The target is a bacterial lipoyl-binding domain-containing protein.

Target sequence: MQREVIIPRLGSSDESDEVRILRWLKEPGAQVTKGDGLLEVETDKVNVEIEAPDDGRLMEIKAQAGDTVKFSAVVAIIEKGG

Starting minibinder: SSGLSPGERERRERERQRELAKYAELFRIGMKFEKDGAPRAKAEALLNIFKKLAKISDKDDYYFWFYTRSGIKLMKSVLADIREKEAQ

Every structure and binding effect here is a computer prediction, not a laboratory measurement.

## Round 1

We begin on the binder's helix 1, with histidine in place of Glu34 and valine in place of Lys35. The starting design cannot be placed reliably on the target, so their contacts are unknown. Predicted binding is essentially unchanged. The variant has no dependable pose either, and the start remains our parent sequence, the best design so far.

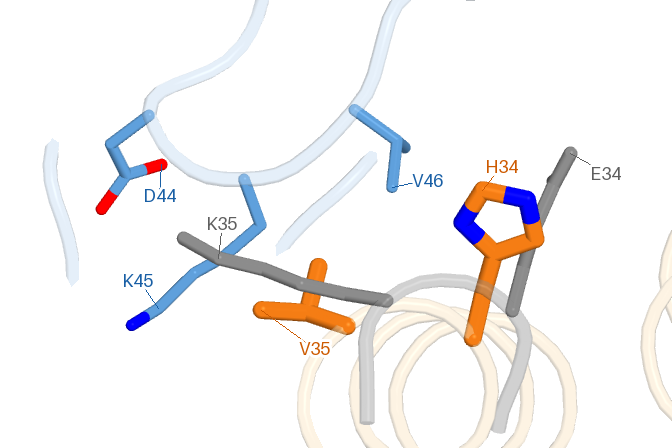
Histidine in place of Glu34 and valine in place of Lys35 (old side chains gray, new orange), with target Asp44, Lys45 and Val46 in blue. Dashes in these pictures mark polar contacts in a single prediction; the text follows the consensus of the predictions, so the two can differ.

## Round 2

On helix 3 comes glutamate in place of Tyr63, whose contacts are likewise unknown. The modelled interface improves. The binder now takes a definite position, with Glu63 against target Ile6, though that contact alone hardly explains the gain. We carry this replacement forward.

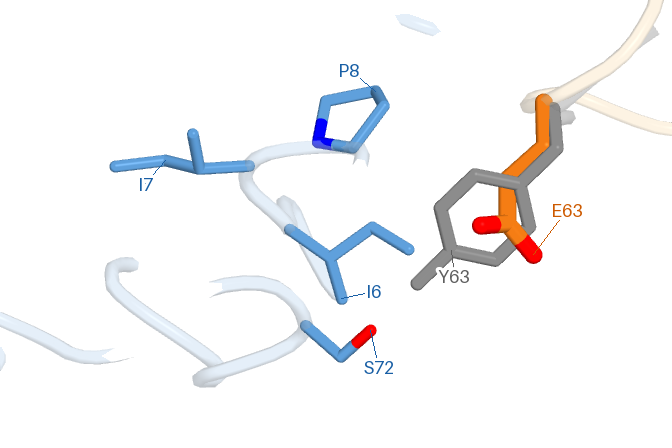
Glutamate in place of Tyr63, with target Ile6, Ile7, Pro8 and Ser72.

## Round 3

Next is glutamate in place of Lys35, which lies against target Lys45, positive charge beside positive charge. This variant is predicted to bind worse. Glu35 still touches that lysine but forms no salt bridge. The contacts leave the loss unexplained, and Lys35 stays.

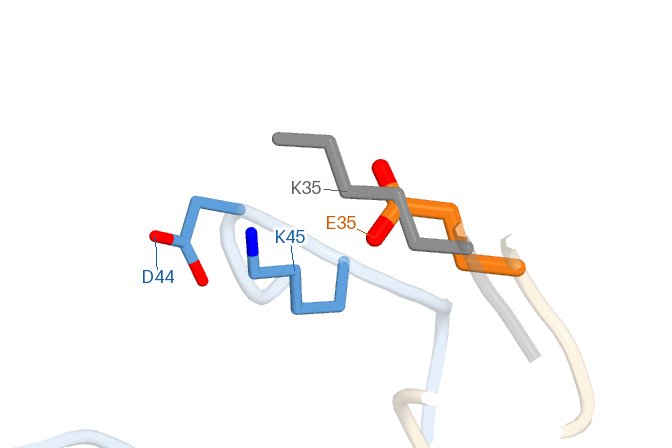
Glutamate in place of Lys35, with target Asp44 and Lys45.

## Round 4

Now consider isoleucine in place of Phe27, a helix 1 residue resting on target Leu10 and Val48. The modelled interface deteriorates sharply, and no reliable pose remains. Isoleucine is hydrophobic too, but probably lacks the ring's reach and breadth across this patch. We keep Phe27.

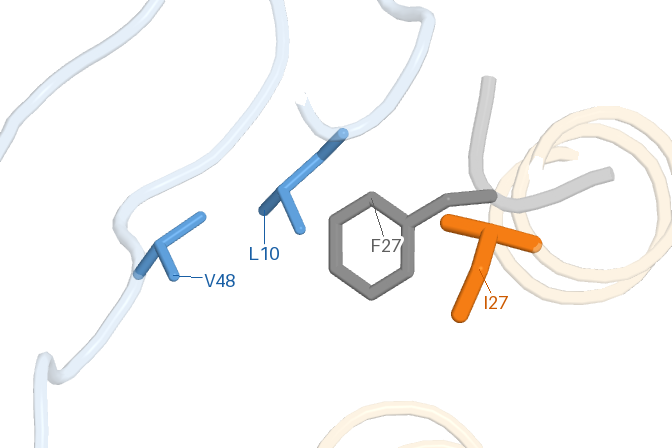
Isoleucine in place of Phe27, with target Leu10 and Val48.

## Round 5

Two replacements arrive together: aspartate in place of Lys32, which grazes target Lys45, and lysine in place of Glu34, which leans on target Val46. The pair is expected to enhance affinity, and both enter the parent sequence.

Asp32 forms a salt bridge with target Lys45, while the binder's new Lys34 keeps the valine contact. The complementary charge is the likelier cause, although this round cannot separate the replacements.

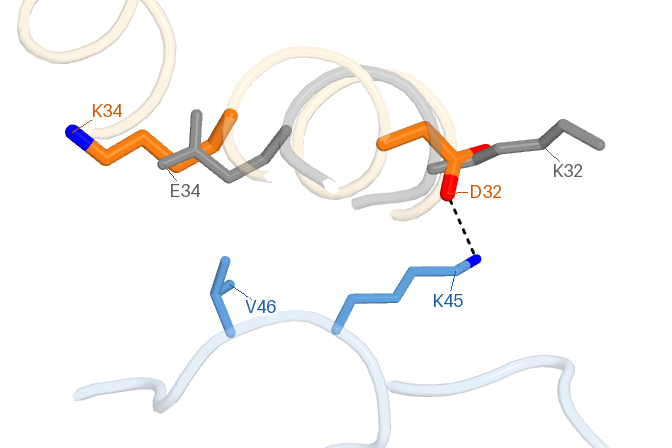
Aspartate in place of Lys32 and lysine in place of Glu34, with target Lys45 and Val46.

## Round 6

On helix 3 we have phenylalanine in place of Trp65 and lysine in place of Arg69. The tryptophan covers target Lys34, Gly35 and Glu51, and the arginine makes a salt bridge to that same glutamate. The design is predicted to bind worse, so neither is kept.

Lys69 preserves the bridge, and binder Lys73 gains one to target Glu49, but Phe65 no longer reaches target Glu51. The smaller ring may be responsible, or lysine may substitute imperfectly for arginine.

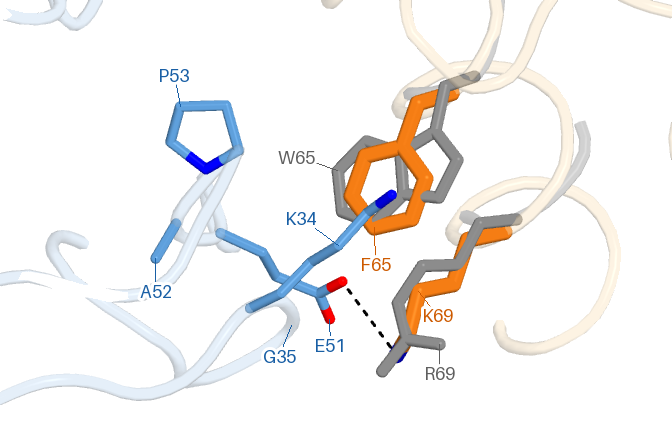
Phenylalanine in place of Trp65 and lysine in place of Arg69, with target Lys34, Gly35 and Glu51.

## Round 7

Here we take glutamine in place of Arg28 and methionine in place of Tyr62. The arginine lies along target Gly11 and Ser12. The tyrosine touches target Ile6, Pro8 and Pro53 and hydrogen-bonds to the backbone of Glu51. The pair is expected to reduce affinity greatly, and is dropped.

Gln28 gains hydrogen bonds to target Lys45 and the Ser12 backbone, but Met62 loses the tyrosine's hydrogen bond and its Pro8 contact. Those losses plausibly outweigh the gains.

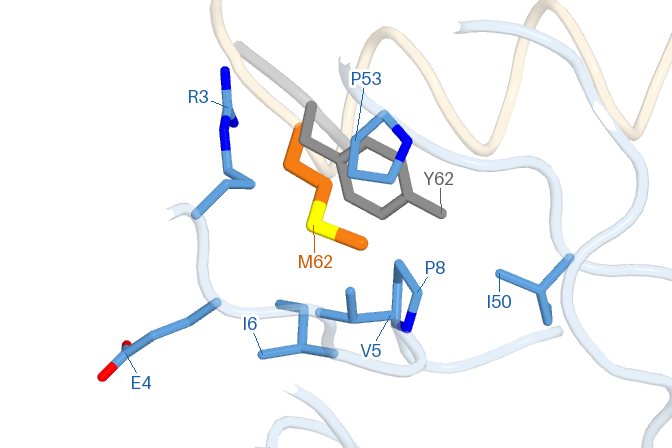
Methionine in place of Tyr62, with target Val5, Ile6, Pro8 and Pro53.

## Round 8

What about alanine in place of Arg69, the salt-bridge partner of target Glu51? The modelled interface deteriorates. Alanine makes no lasting contact, and a new hydrogen bond from binder Ser70 to that glutamate apparently cannot make up for the charge pair. Arg69 stays.

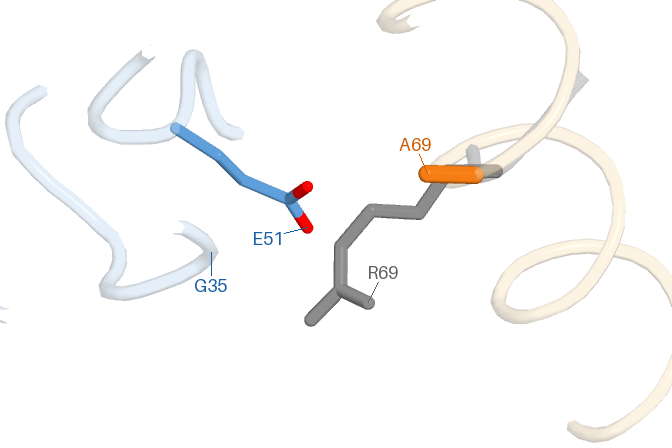
Alanine in place of Arg69, with target Gly35 and Glu51.

## Round 9

Next come lysine in place of Arg28 and leucine in place of Tyr67. The arginine touches target Gly11 and Ser12, while the tyrosine, on helix 3, meets target Pro8 and hydrogen-bonds to the Arg9 backbone. This design is predicted to bind much better and becomes the parent sequence.

Lys28 forms a salt bridge with target Glu15, whereas Leu67 only brushes target Arg9 and Leu10. Elsewhere, binder Ala24 reaches target Gly11, binder Lys35 hydrogen-bonds to the target's Asp44 backbone, and binder Phe66 trades target Leu10 for Glu49. The new bridge and this resettling may both contribute, so neither replacement gets sole credit.

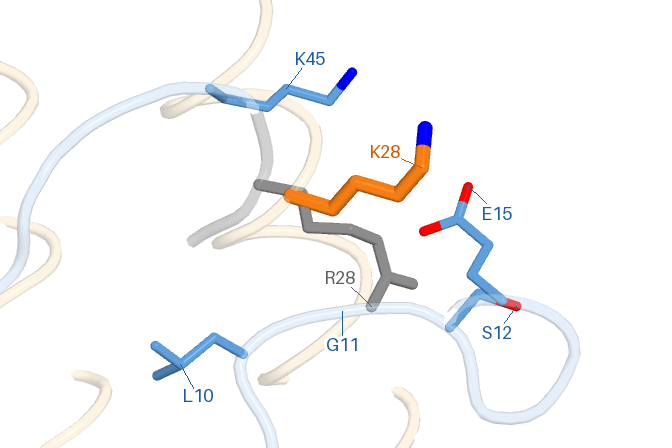
Lysine in place of Arg28, with target Gly11, Ser12 and Glu15.

## Round 10

Now we have glutamate in place of Arg69, which still pairs with target Glu51. The replacement is expected to reduce affinity substantially, and is discarded. Glu69 holds no stable contact, and binder Lys28 loses its bridge too. Presumably the target's glutamate repels the new negative charge.

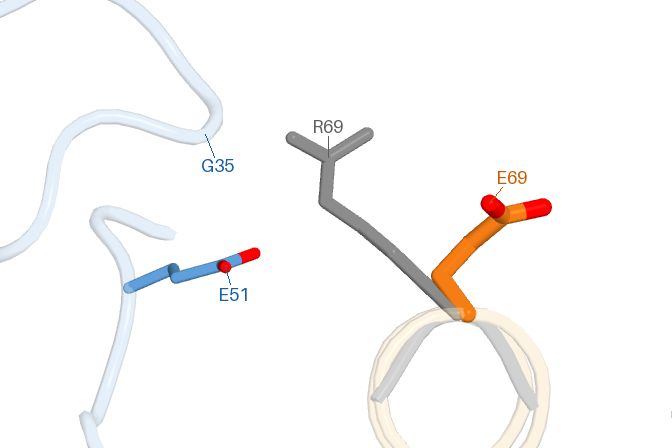
Glutamate in place of Arg69, with target Gly35 and Glu51.

## Round 11

Take threonine in place of Glu25, which skims target Ser12, and glutamine in place of Tyr62, which engages target Pro8, Pro53 and the Glu51 backbone. The modelled interface deteriorates severely, so the parent sequence stands.

Thr25 has no consistent partner. Gln62 hydrogen-bonds to the target backbone at Glu4 and Ile6 but lets go of Pro8 and Glu51, suggesting that new polar contacts are a poor exchange for the tyrosine's fit.

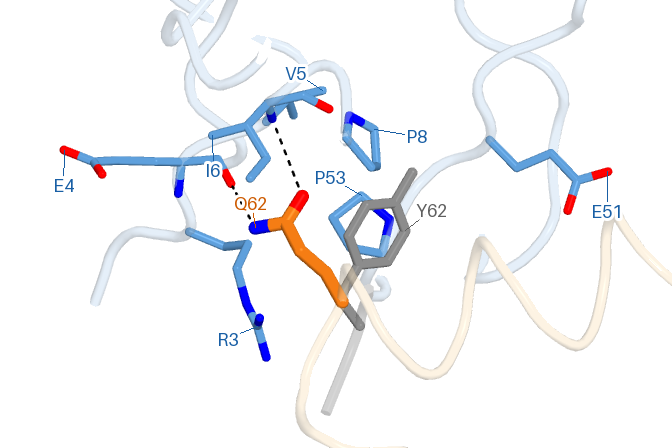
Glutamine in place of Tyr62, with target Glu4, Ile6, Pro8 and Glu51.

## Round 12

Back on helix 1, we try tyrosine in place of Asp32, the salt-bridge partner of target Lys45. The variant is predicted to bind far worse and can no longer be positioned with confidence. Lost charge, added bulk or both could be responsible. We keep Asp32.

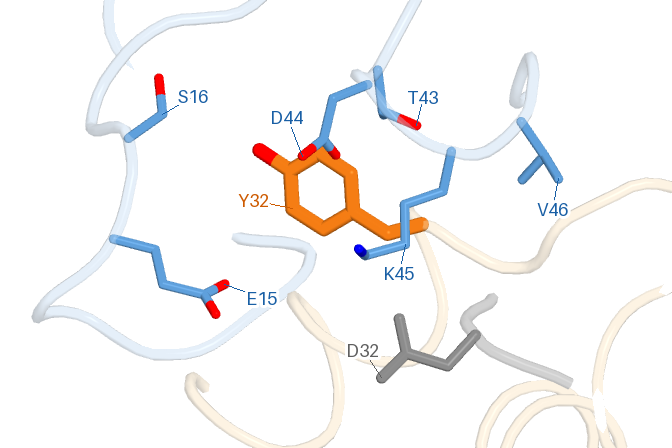
Tyrosine in place of Asp32, laid onto the parent sequence's pose, with target Asp44, Lys45 and Val46.

## Round 13

This round brings leucine in place of Lys28, which touches target Gly11 and bridges to Glu15, and arginine in place of binder Lys34, which rests on target Val46. Together they are expected to reduce affinity sharply, and neither is retained.

Leu28 now meets that valine, Arg34 has no steady partner, and binder Phe27 and Met31 both leave target Leu10. Without the bridge, helix 1 may slip, though either replacement could contribute.

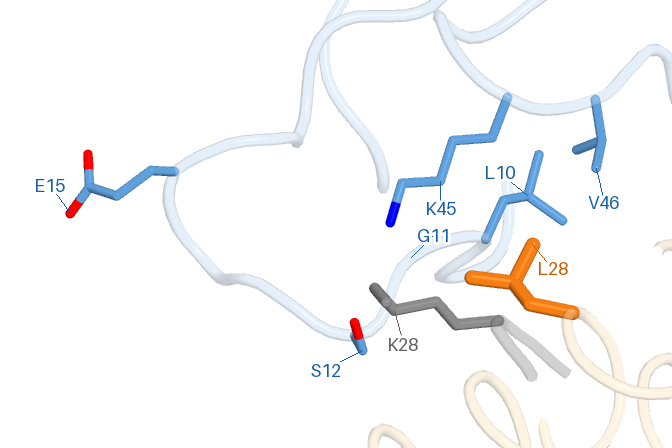
Leucine in place of Lys28, with target Leu10, Gly11, Glu15 and Val46.

## Round 14

Consider tyrosine in place of Ala24, which sits on helix 1 against target Arg9 and Gly11. The design is predicted to bind worse. Tyr24 keeps only the arginine contact, and binder Phe27, Lys28 and Lys35 each lose an interaction. The large ring probably pushes the helix off this loop, and Ala24 stays.

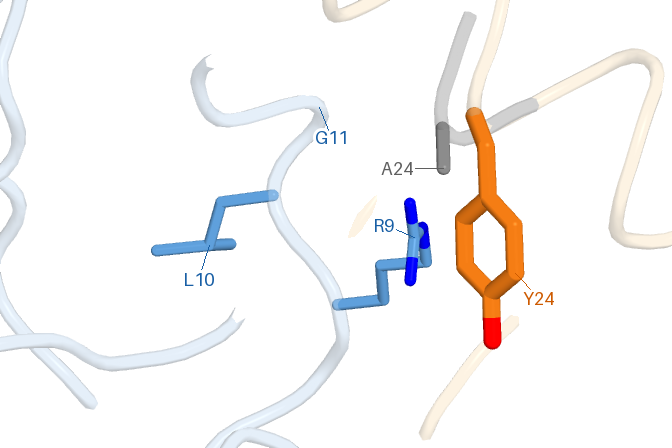
Tyrosine in place of Ala24, with target Arg9, Leu10 and Gly11.

## Round 15

Next are phenylalanine in place of Trp65, which covers target Lys34 and Gly35, and tyrosine in place of Leu67, which grazes target Arg9 and Leu10. The modelled interface deteriorates greatly, and we discard both.

Phe65 loses the glycine contact. Tyr67 regains target Pro8 and the Arg9 backbone, yet binder Lys28 loses its bridge. Tyrosine here may favor a poorer overall seating, but the smaller ring at position 65 could share the blame.

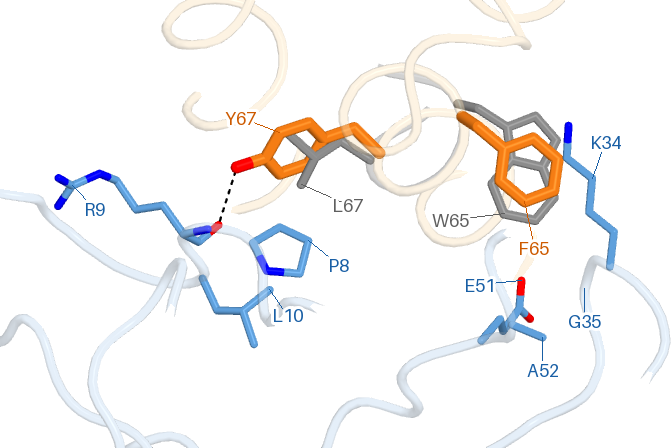
Phenylalanine in place of Trp65 and tyrosine in place of Leu67, with target Pro8, Arg9, Lys34 and Gly35.

## Round 16

Now take aspartate in place of Leu67 and tyrosine in place of Ser70. The leucine lightly touches target Arg9 and Leu10, and the serine just reaches target Glu51. This variant is predicted to bind much worse, leaving the parent sequence unchanged.

Asp67 brushes target Leu10, and Tyr70 settles on target Val48, which binder Phe27 loses. The tyrosine may displace Phe27, and a charge beside leucine may also be costly.

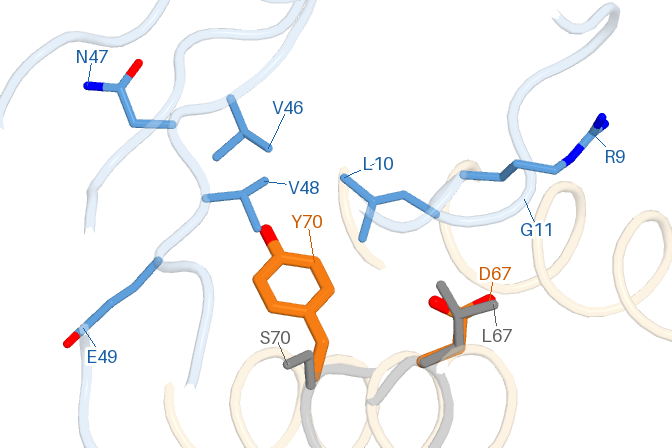
Aspartate in place of Leu67 and tyrosine in place of Ser70, with target Arg9, Leu10 and Val48.

## Round 17

Here is isoleucine in place of Tyr62, which lies against target Pro8 and Pro53 and hydrogen-bonds to the Glu51 backbone. The replacement is expected to reduce affinity greatly, so Tyr62 stays.

Ile62 touches target Val5, Ile6 and Pro53 but, like methionine and glutamine, misses Pro8 and the Glu51 backbone. This single replacement isolates the position, and suggests that the tyrosine's combination of ring and hydrogen bond matters.

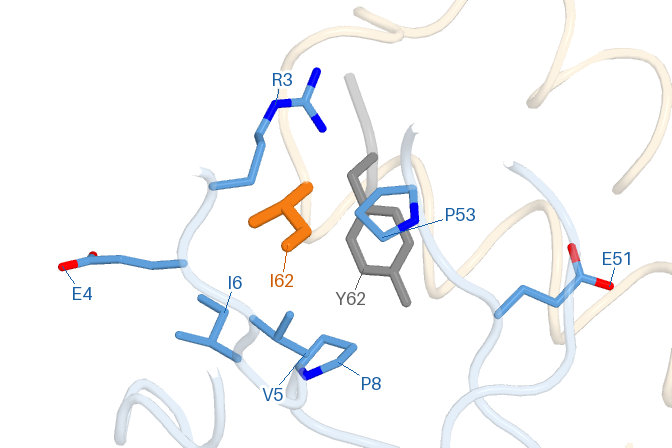
Isoleucine in place of Tyr62, with target Ile6, Pro8, Glu51 and Pro53.

## What the predictions favor

The best design comes from round 9 and is predicted to bind far better than the start. It carries Lys28, Asp32, Lys34, Glu63 and Leu67.

Final sequence: SSGLSPGERERRERERQRELAKYAELFKIGMDFKKDGAPRAKAEALLNIFKKLAKISDKDDYEFWFLTRSGIKLMKSVLADIREKEAQ

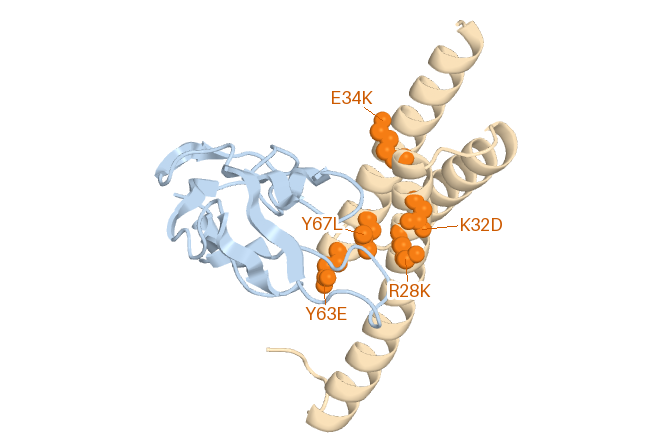
The whole final complex, with the target pale blue, the binder pale orange and side chains that differ from the start as orange spheres.

On helix 1, the predictions favor a small residue at position 24 and aromatic Phe27 over target Leu10 and Val48, with binder Met31 alongside. Around them go complementary charges: Lys28 for target Glu15 and Asp32 for target Lys45.

On helix 3, they favor Tyr62 against the target's prolines, Glu63 beside target Ile6, and positive Arg69 facing target Glu51. Binder Phe66 also covers the target's strand, though it is never varied. Broad Trp65 and nonpolar Leu67 look preferable, on the evidence of paired replacements only.

The predictions argue against bulky rings at binder positions 24, 32 and perhaps 70, glutamate at 35 or 69, and giving up the aromatic side chains at 27 or 62.